Scientist: The surface in question is a stretch of strands and flanking loops on an RNA methyltransferase from Bacteroidota, where methionines and aromatic rings lie among charged side chains. The binder is a nanobody, and numbering runs sequentially along each chain, without an antibody scheme.

The target, possibly a single domain of the enzyme: MAYDHLLASRIGNLLTLKNVDFTEKDMMGGRIFQVDGKMLCGIHLDKRYGDHLLMARVGEVAYPQALAMDVCLPMDFTGRPMKGYVFVTPAGFVDDDSLGYWLDQCLVFNPLAKASKK

The starting nanobody: EVQLVESGGGLVQAGGSLRLSCVASGIDFDLYILAWYRQPPGNERDWVATILNGEPYYADSVKGRFTVSRDNAKNTLYLQMNSLEPEDTATYYCWDMHDDIWGQGTLVTVSS

This is the structural model for those sequences.
């Protein structure tokens, strides 16, 4: 198994406590969490970084502020930064308050993702 | 409009090989993460393989037998499937992480 199942359980438990209906998928040696059929966030065991990273879909409005934080890296799965997505390092989700912060950022953007498609 | 079209499926004997293609249109392929999934008859869709910035990732059930690759000049994601077993029988789908869009799928049947 490539990803940390305890971390996936933490995300699922927090989403449940927030009364969020979500689904999950295995992907990328990790786990993707979806709300309303759209990516919310995920976990990824990154071979380059050497540990788990949280993938956070925060959207283009929140992206510059999120990227400026010390615990964030550009999400660059395609070889260049993907606007609206950040990696959060383990220091950024060490406890449920910090993980919950990132889940809330993703939940704020998630309904807007449908509104931005034309 | 994002469109994903899979091809290359067919009937093959156990131990054989197939190469699947997923051609993507309507996107800047260099900026999109695509993955292979499969749906065995009567079962859920399971993740198979993804390639991220040149690094391949595989489900444990296919490691060592399947190879994922991409050709950005052709907007195509490939899945080379070797040493096929009847348990690999499934409809294989290409999936777009960003918009949660699926192709129509290509059927792979592995006979014993």
């Amino acid at each position: 198994m490539a990803y940390d199942h305890l971390l996936a359980s933490r995300i699922g438990n927090l989403l449940t406590l927030k009364n969020v209906d979500f689904t999950e998928k295995d992907m990328m040696g990790g786990r993707i969490f979806q709300v309303d059929g759209k990516m919310l966030c995920g976990i990824h065991l990154d071979k380059r970084y050497g540990d788990h990273l949280l993938m956070a879909r925060v959207g283009e409005v929140a992206y510059p502020q999120a990227l400026a934080m010390d615990v964030c890296l550009p999400m660059d799965f395609t070889g260049r930064p993907m606007k609206g997505y950040v990696f959060v390092t383990p220091a950024g989700f060490v406890d449920d308050d910090s993980l919950g912060y990132w889940l809330d950022q993703c939940l704020v953007f998630n309904p807007l993702a449908k509104a931005s498609k034309k | 409009e994002v469109q994903l079209v899979e091809s290359g499926g067919g009937l093959v004997q156990a131990g054989g090989s197939l190469r699947l293609s997923c051609v993507a249109s309507g996107i800047d392929f260099d900026l999109y993460i695509l993955a292979w999934y499969r749906q065995p008859p009567g079962n859920e869709r399971d993740w198979v393989a993804t390639i991220l910035n040149g690094e391949p990732y595989y489900a444990d059930s296919v490691k060592g037998r399947f190879t994922v690759s991409r050709d950005n000049a052709k907007n195509t994601l490939y899945l080379q499937m070797n040493s096929l077993e009847p348990e690999d029988t499934a409809t294989y789908y290409c999936w777009d992480m960003h918009d949660d869009i699926w192709g129509q799928g290509t059927l792979v049947t592995v006979s014993s």

Colleague: Every structure and every shift in binding here is computed, and none is confirmed by measurement. The starting nanobody has no reliably predicted placement on the target. It is our first working design, and each trial is compared with whichever design holds that role at the time.

Scientist: With Leu31Val/His98Pro in the binder, what would you anticipate?

Colleague: Essentially no change in predicted binding, so the starting design stays. Val31 in CDR1 only grazes target Thr78 and Met82, while Pro98 in CDR3 makes backbone hydrogen bonds with target Met39 and Arg57. These bring no evident advantage.

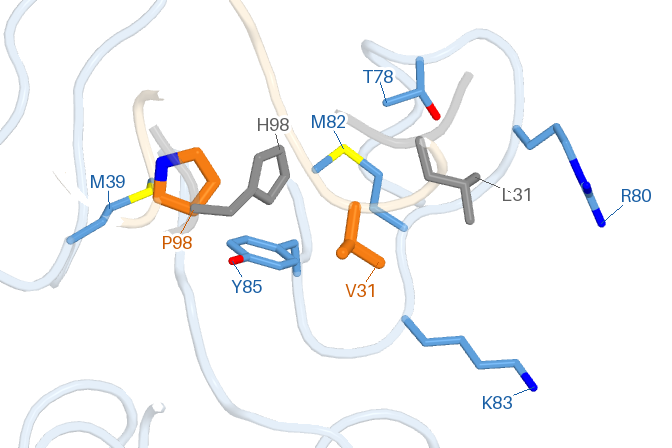
Leu31Val/His98Pro near target Met39, Thr78 and Met82, with old side chains gray, new ones orange and target residues blue. In every panel, a dashed line is a polar contact in that particular model; the text counts only contacts that most of the models share.

Scientist: What happens when the binder carries Asp99Phe/Asp100Lys?

Colleague: Predicted binding deteriorates. CDR3 trades two acids for a ring and a positive charge, but neither version settles on the target, so contacts offer no explanation.

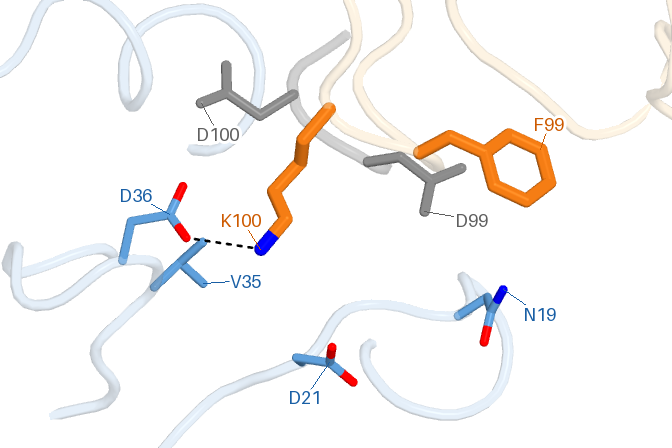
Asp99Phe/Asp100Lys near target Asn19, Asp21, Val35 and Asp36, with the old binder laid onto the new pose.

Scientist: Evaluate Ile33Ser/Asp100Lys: better, worse or equivalent?

Colleague: A worse binder, by prediction, again without a dependable placement. Both declines so far include Lys100, though the accompanying changes could equally be responsible.

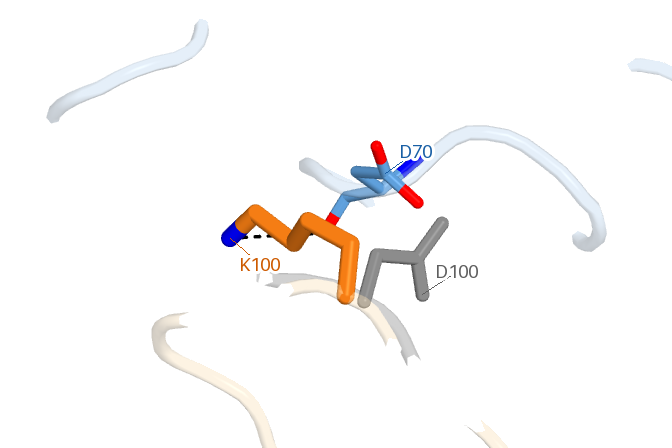
Asp100Lys near target Asp70, with the old binder laid onto the new pose.

Scientist: Is binding preserved in the Tyr32Arg/Leu52Phe variant?

Colleague: Preserved and improved, the prediction says, and this becomes the working design. The nanobody now has a defined pose. Phe52 in CDR2 rests against target His44, Met55 and Phe87, while Arg32 in CDR1 just brushes target Phe77. A broad ring suits such aromatic and sulfur-containing neighbors, making Phe52 the likelier contributor, though the changes arrive together.

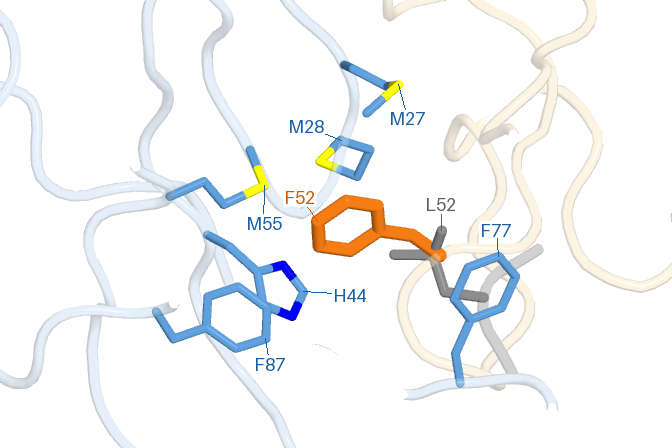
Leu52Phe among target His44, Met55, Phe77 and Phe87.

Scientist: What would you expect from Met97Phe/His98Leu?

Colleague: A large predicted decline, and the pose becomes uncertain. In CDR3, Met97 lies against target Ile32 and Met39, while His98 hydrogen-bonds to target Tyr85 and, through backbone, to Arg57. Leucine's side chain cannot hydrogen-bond, and a rigid phenylalanine may not fit where methionine can bend.

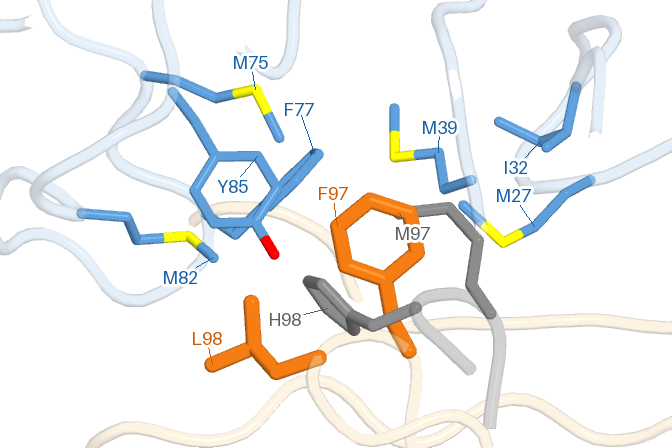
Met97Phe/His98Leu beside target Ile32, Met39, Met82 and Tyr85.

Scientist: How does binding respond to Asp28Tyr/Phe52Leu?

Colleague: It is predicted to fall sharply, leaving no trustworthy placement. The binder gives up both the salt bridge from Asp28 in CDR1 to target Arg80 and the ring against target His44, Met55 and Phe87. That fits a need for Phe52 without isolating it.

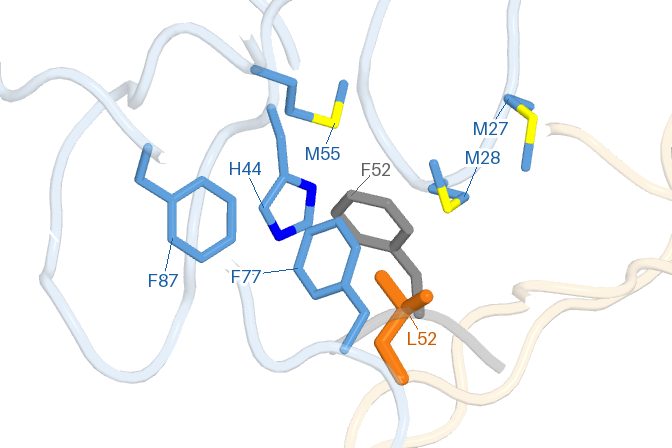
Phe52Leu beside target His44, Met55 and Phe87.

Scientist: Is Asp100Asn/Ile101His better, worse or equivalent?

Colleague: Far better in the prediction, and it is the new working design. In CDR3, Asp100 merely leans on target Gly37, whereas Asn100 hydrogen-bonds to target Gln34, the Gly37 backbone and, through backbone, Ser116. An amide can donate hydrogen bonds as well as accept them, which plausibly explains the fit. His101 meets target Ser116 more lightly than Ile101 does.

Elsewhere, binder Ile33, Trp47 and Pro56 gain contacts with target Met28, Asp26 and Lys47 respectively, while binder Asp99 loses a salt bridge to target Arg57.

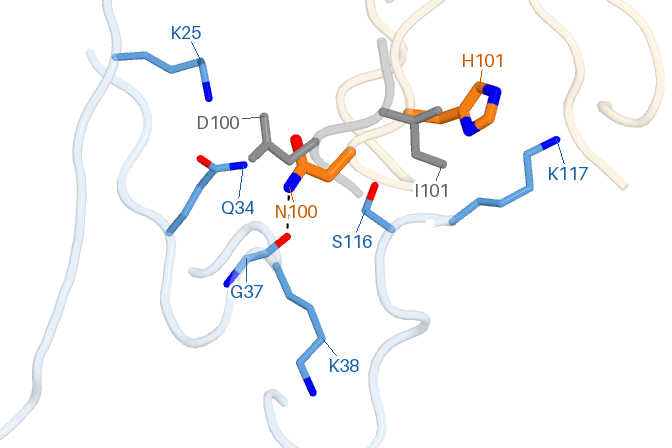
Asp100Asn/Ile101His near target Gln34, Gly37, Ser116 and Lys117.

Scientist: Does binding survive Met97Tyr/Asn100Pro?

Colleague: No, it is predicted to drop steeply, with no clear pose. Proline lacks both the side-chain amide and the backbone NH available to Asn100 for hydrogen bonding. Tyrosine may also crowd the space where Met97 meets target Met27, Met39 and Met55.

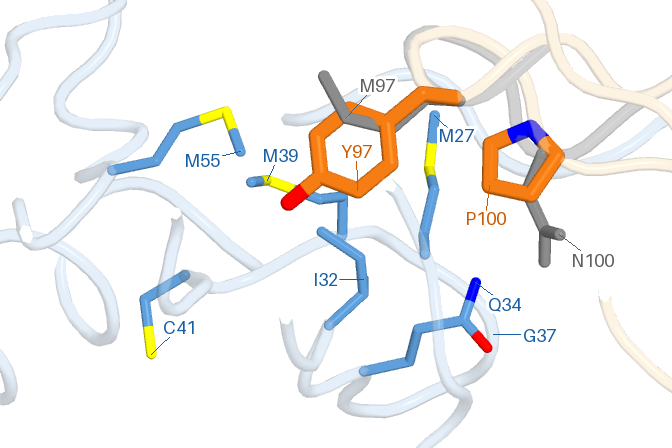
Met97Tyr/Asn100Pro near target Met27, Gln34, Gly37 and Met39, with the variant laid onto the earlier design's pose.

Scientist: What do you anticipate for Ala35Glu/Tyr57Thr?

Colleague: A large decline in predicted binding, without a reliable placement. Tyr57 in CDR2 spans target Met1, Met28, His44 and Lys47, a reach threonine probably cannot match. Ala35 in CDR1 sits at the edge of target Met27, so glutamate may push a charge into greasy surroundings.

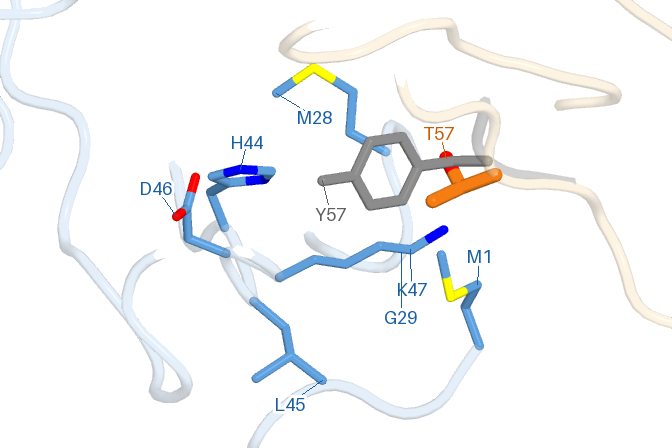
Tyr57Thr near target Met1, Met28, His44 and Lys47, with the variant laid onto the earlier design's pose.

Scientist: What happens with Asp30Ala/Phe52Asn?

Colleague: Predicted binding deteriorates badly, and the pose is unresolved. Asp30 in CDR1 only skims the target, but Phe52 now nestles among target Met28, His44, Met75, Phe77 and Phe87. A small polar amide in that largely hydrophobic patch is the likelier problem.

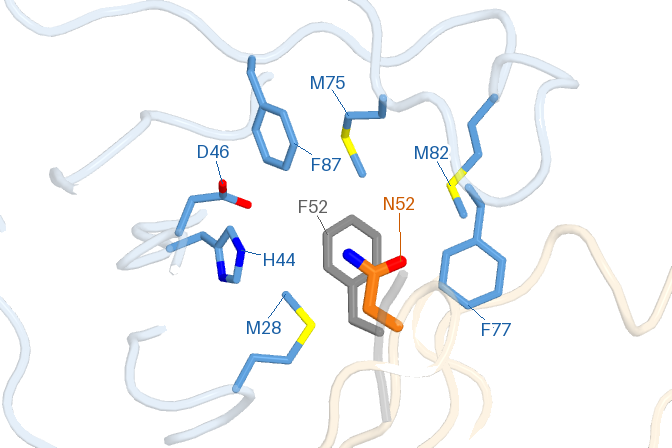
Phe52Asn among target Met28, His44, Met75, Phe77 and Phe87, with the variant laid onto the earlier design's pose.

Scientist: How would you rate Leu31Ile/His98Pro?

Colleague: As a much worse predicted binder, although it still docks. Ile31 touches target Arg80 just as leucine does. Pro98 keeps the backbone bond to target Arg57 and adds one with Met39, but loses histidine's hydrogen bond to Tyr85 and its contact with Met82. Binder Ile33, Arg70 and Met97 also shed contacts, and a restored salt bridge from Asp99 to target Arg57 does not compensate. Pro98 may look harmless in the first trial because there is no settled interface to spoil.

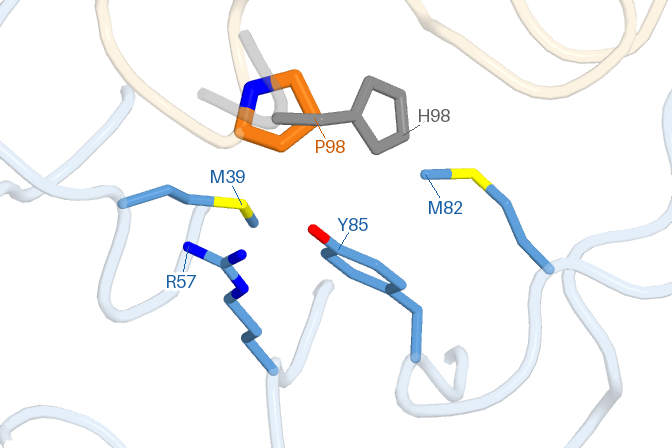
His98Pro beside target Met39, Arg57, Met82 and Tyr85.

Scientist: Is binding preserved with Phe52Ile/Asn100Thr?

Colleague: No, the prediction is greatly reduced binding and no firm placement. Isoleucine is hydrophobic but lacks the flat face Phe52 presents to target Met75 and Phe87. Threonine is polar but may be too short to replace Asn100 between target Gln34 and Gly37. Either loss could matter.

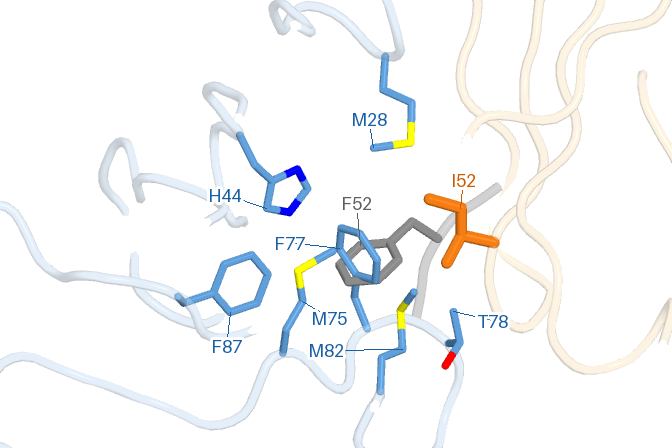
Phe52Ile among target Met28, His44, Met75, Phe77 and Phe87.

Scientist: What outcome would you expect for Asp30Ser/Glu55Asn?

Colleague: A large predicted decline, with the pose in doubt. Asp30 lies at the fringe of target Phe77, Thr78 and Arg80, and Glu55 in CDR2 rests on target Lys47. Such modest contacts hardly explain the drop, though removing acids near basic target residues may cost electrostatic attraction.

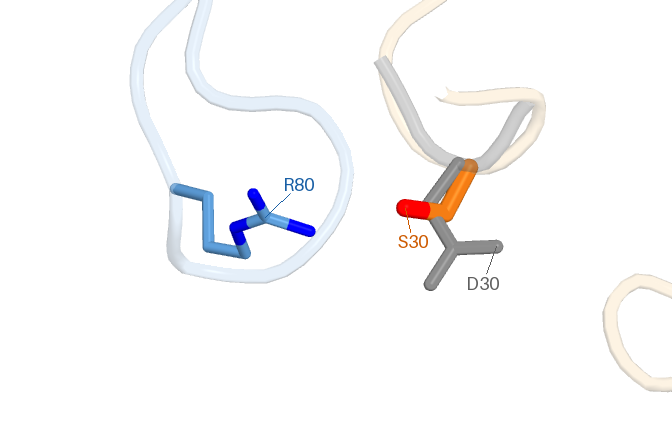
Asp30Ser near target Arg80, with the variant laid onto the earlier design's pose.

Scientist: What does Tyr57Met/Asp99Ser do to binding?

Colleague: It is predicted to weaken it greatly. Met57 keeps tyrosine's contacts with target Met28 and His44 but misses Met1 and Lys47, and neighboring binder Pro56 loses its backbone bond to that lysine. Ser99, like aspartate, only brushes the target's tail near Ser116. The reduced coverage at position 57 seems the likelier cause.

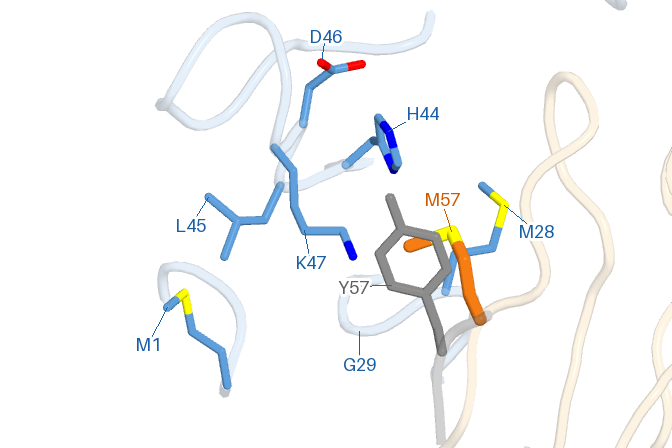
Tyr57Met near target Met1, Met28, His44 and Lys47.

Scientist: Evaluate Leu31Phe/Met97Tyr: better, worse or equivalent?

Colleague: Far worse by prediction, with no dependable pose. Leu31 ordinarily touches target Arg80, and Met97 fits among the target's methionines. Every variant so far with a ring at binder position 97 has lost its placement, which suggests crowding there and leaves Phe31 hard to judge.

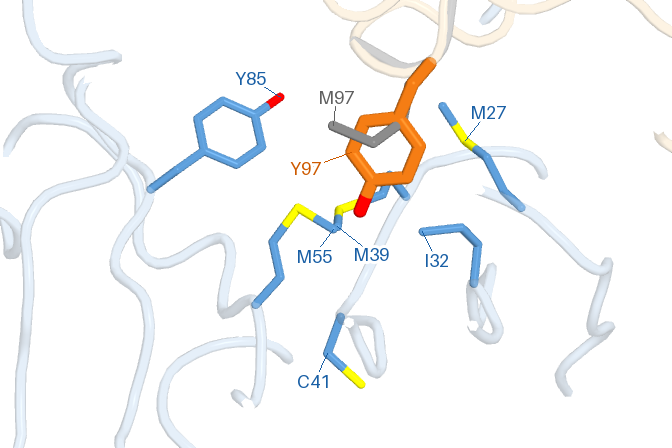
Met97Tyr among target Met27, Ile32, Met39 and Met55, with the variant laid onto the earlier design's pose.

Scientist: Does Ile33Tyr/Tyr57Arg preserve binding?

Colleague: No, predicted binding falls a long way and the placement becomes unclear. Ile33 in CDR1 tucks against target Met27, Met28 and Met82, where tyrosine may be too bulky. Arg57 would swap the binder's ring for a positive charge beside target Lys47, which could repel it.

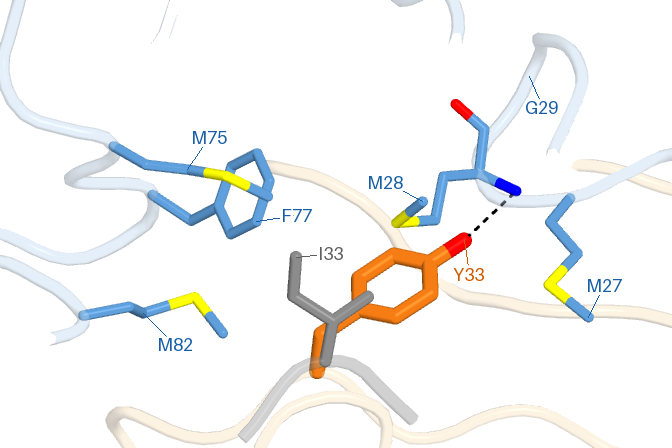
Ile33Tyr beside target Met27, Met28 and Met82.

Scientist: What would you anticipate from Asp28Glu/Leu31Trp?

Colleague: A large decline in modelled binding. Glu28 keeps the charge but not the salt bridge to target Arg80, and Trp31 lies against target Met82 instead of Arg80. Binder Ile33 loses target Met27 and Met28, and binder Trp47 loses target Asp26. The bulky indole may be nudging the nanobody off that stretch.

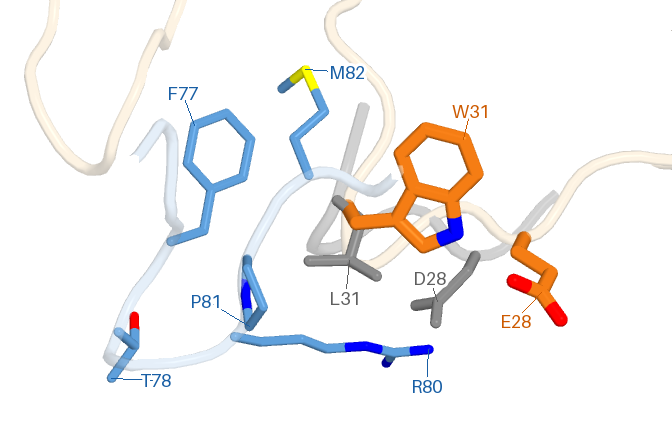
Asp28Glu/Leu31Trp near target Phe77, Arg80 and Met82.

Scientist: What happens when the binder carries Leu31Tyr/Asp99Ile?

Colleague: Predicted binding improves, and this becomes the working design. Tyr31 keeps leucine's contact with target Arg80 and adds a hydrogen bond to it. Where aspartate only skims the target's tail, Ile99 rests on target Ala115 and bonds backbone to backbone with Ser116. Both look useful, and neither is isolated.

Binder Tyr57 and His101 also gain hydrogen bonds to target His44 and Ser116 respectively, and binder Trp95 reaches target Ile32. The Asp28 salt bridge to target Arg80 disappears, so it seems dispensable here.

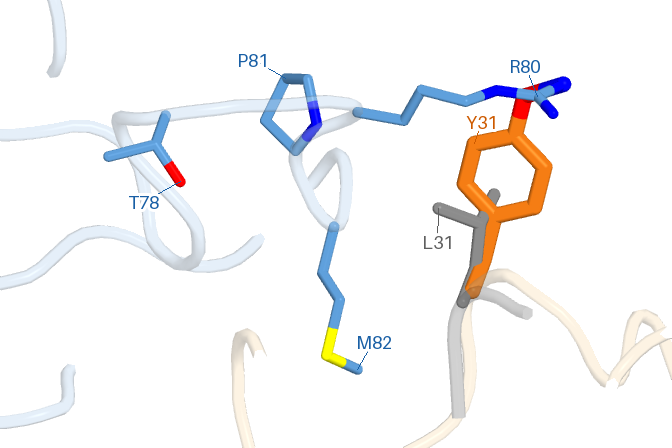
Leu31Tyr beside target Thr78, Arg80, Pro81 and Met82.

Scientist: Is Phe52Trp/Tyr57Phe better, worse or equivalent?

Colleague: Far worse in the prediction. Trp52 retains phenylalanine's partners and adds target Asp76. Phe57, lacking the hydroxyl, loses the hydrogen bonds to target His44 and the Lys47 backbone, along with contact with Met1 and Lys47. Binder Asn53 and Glu55 also lose contacts with target Arg48 and Lys47 respectively. The missing hydroxyl, the larger ring or both may unseat CDR2.

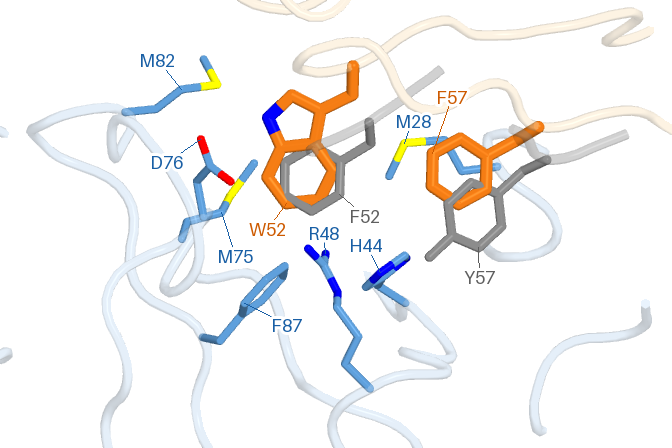
Phe52Trp/Tyr57Phe among target Met28, His44, Met75, Asp76 and Phe87.

Scientist: Which design comes out best overall?

Colleague: The one carrying Leu31Tyr/Tyr32Arg/Leu52Phe/Asp99Ile/Asp100Asn/Ile101His. It is predicted to bind far better than the start, and its modelled interface is well defined.

Its sequence: EVQLVESGGGLVQAGGSLRLSCVASGIDFDYRILAWYRQPPGNERDWVATIFNGEPYYADSVKGRFTVSRDNAKNTLYLQMNSLEPEDTATYYCWDMHINHWGQGTLVTVSS

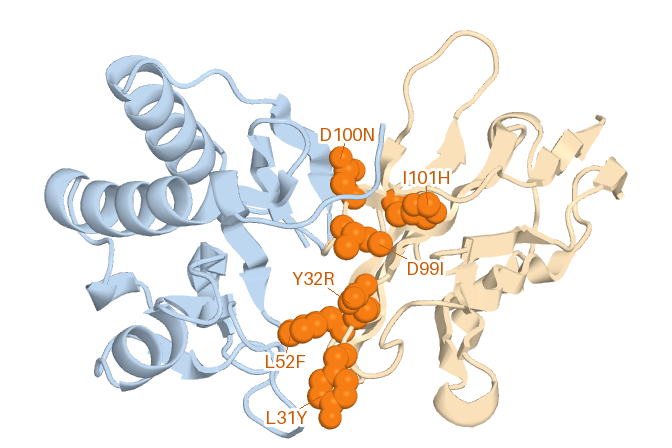
The final complex, with the target pale blue, the binder pale orange and side chains that differ from the start as orange spheres.

Scientist: So what does this target want from a binder?

Colleague: The predictions favor hydrophobic cover for target Met27 and Met28, supplied by binder Ile33, Ala35, Thr50 and Met97 together with Trp47 and Trp95. In CDR2 they favor phenylalanine at 52, against target Met28, Met75 and Phe87, and tyrosine at 57, which both covers and hydrogen-bonds to target His44 and Lys47.

Around that core they favor well-placed hydrogen bonds: binder Tyr31 to target Arg80, binder His98 to target Arg57 and Tyr85, and binder Asn100 to target Gln34 and Gly37. Binder Ile99 and His101 hold the target's tail at Ala115 and Ser116, and binder Glu55 forms a salt bridge with target Arg48.

They disfavor replacing the binder's Phe52, Tyr57, His98 or Asn100, putting rings at 33 or 97, tryptophan at 31 or a charge at 35, and removing the acids at 30 and 55. Because every trial pairs two changes, each preference is an inference, firmest where different substitutions point the same way, as at 52 and 57.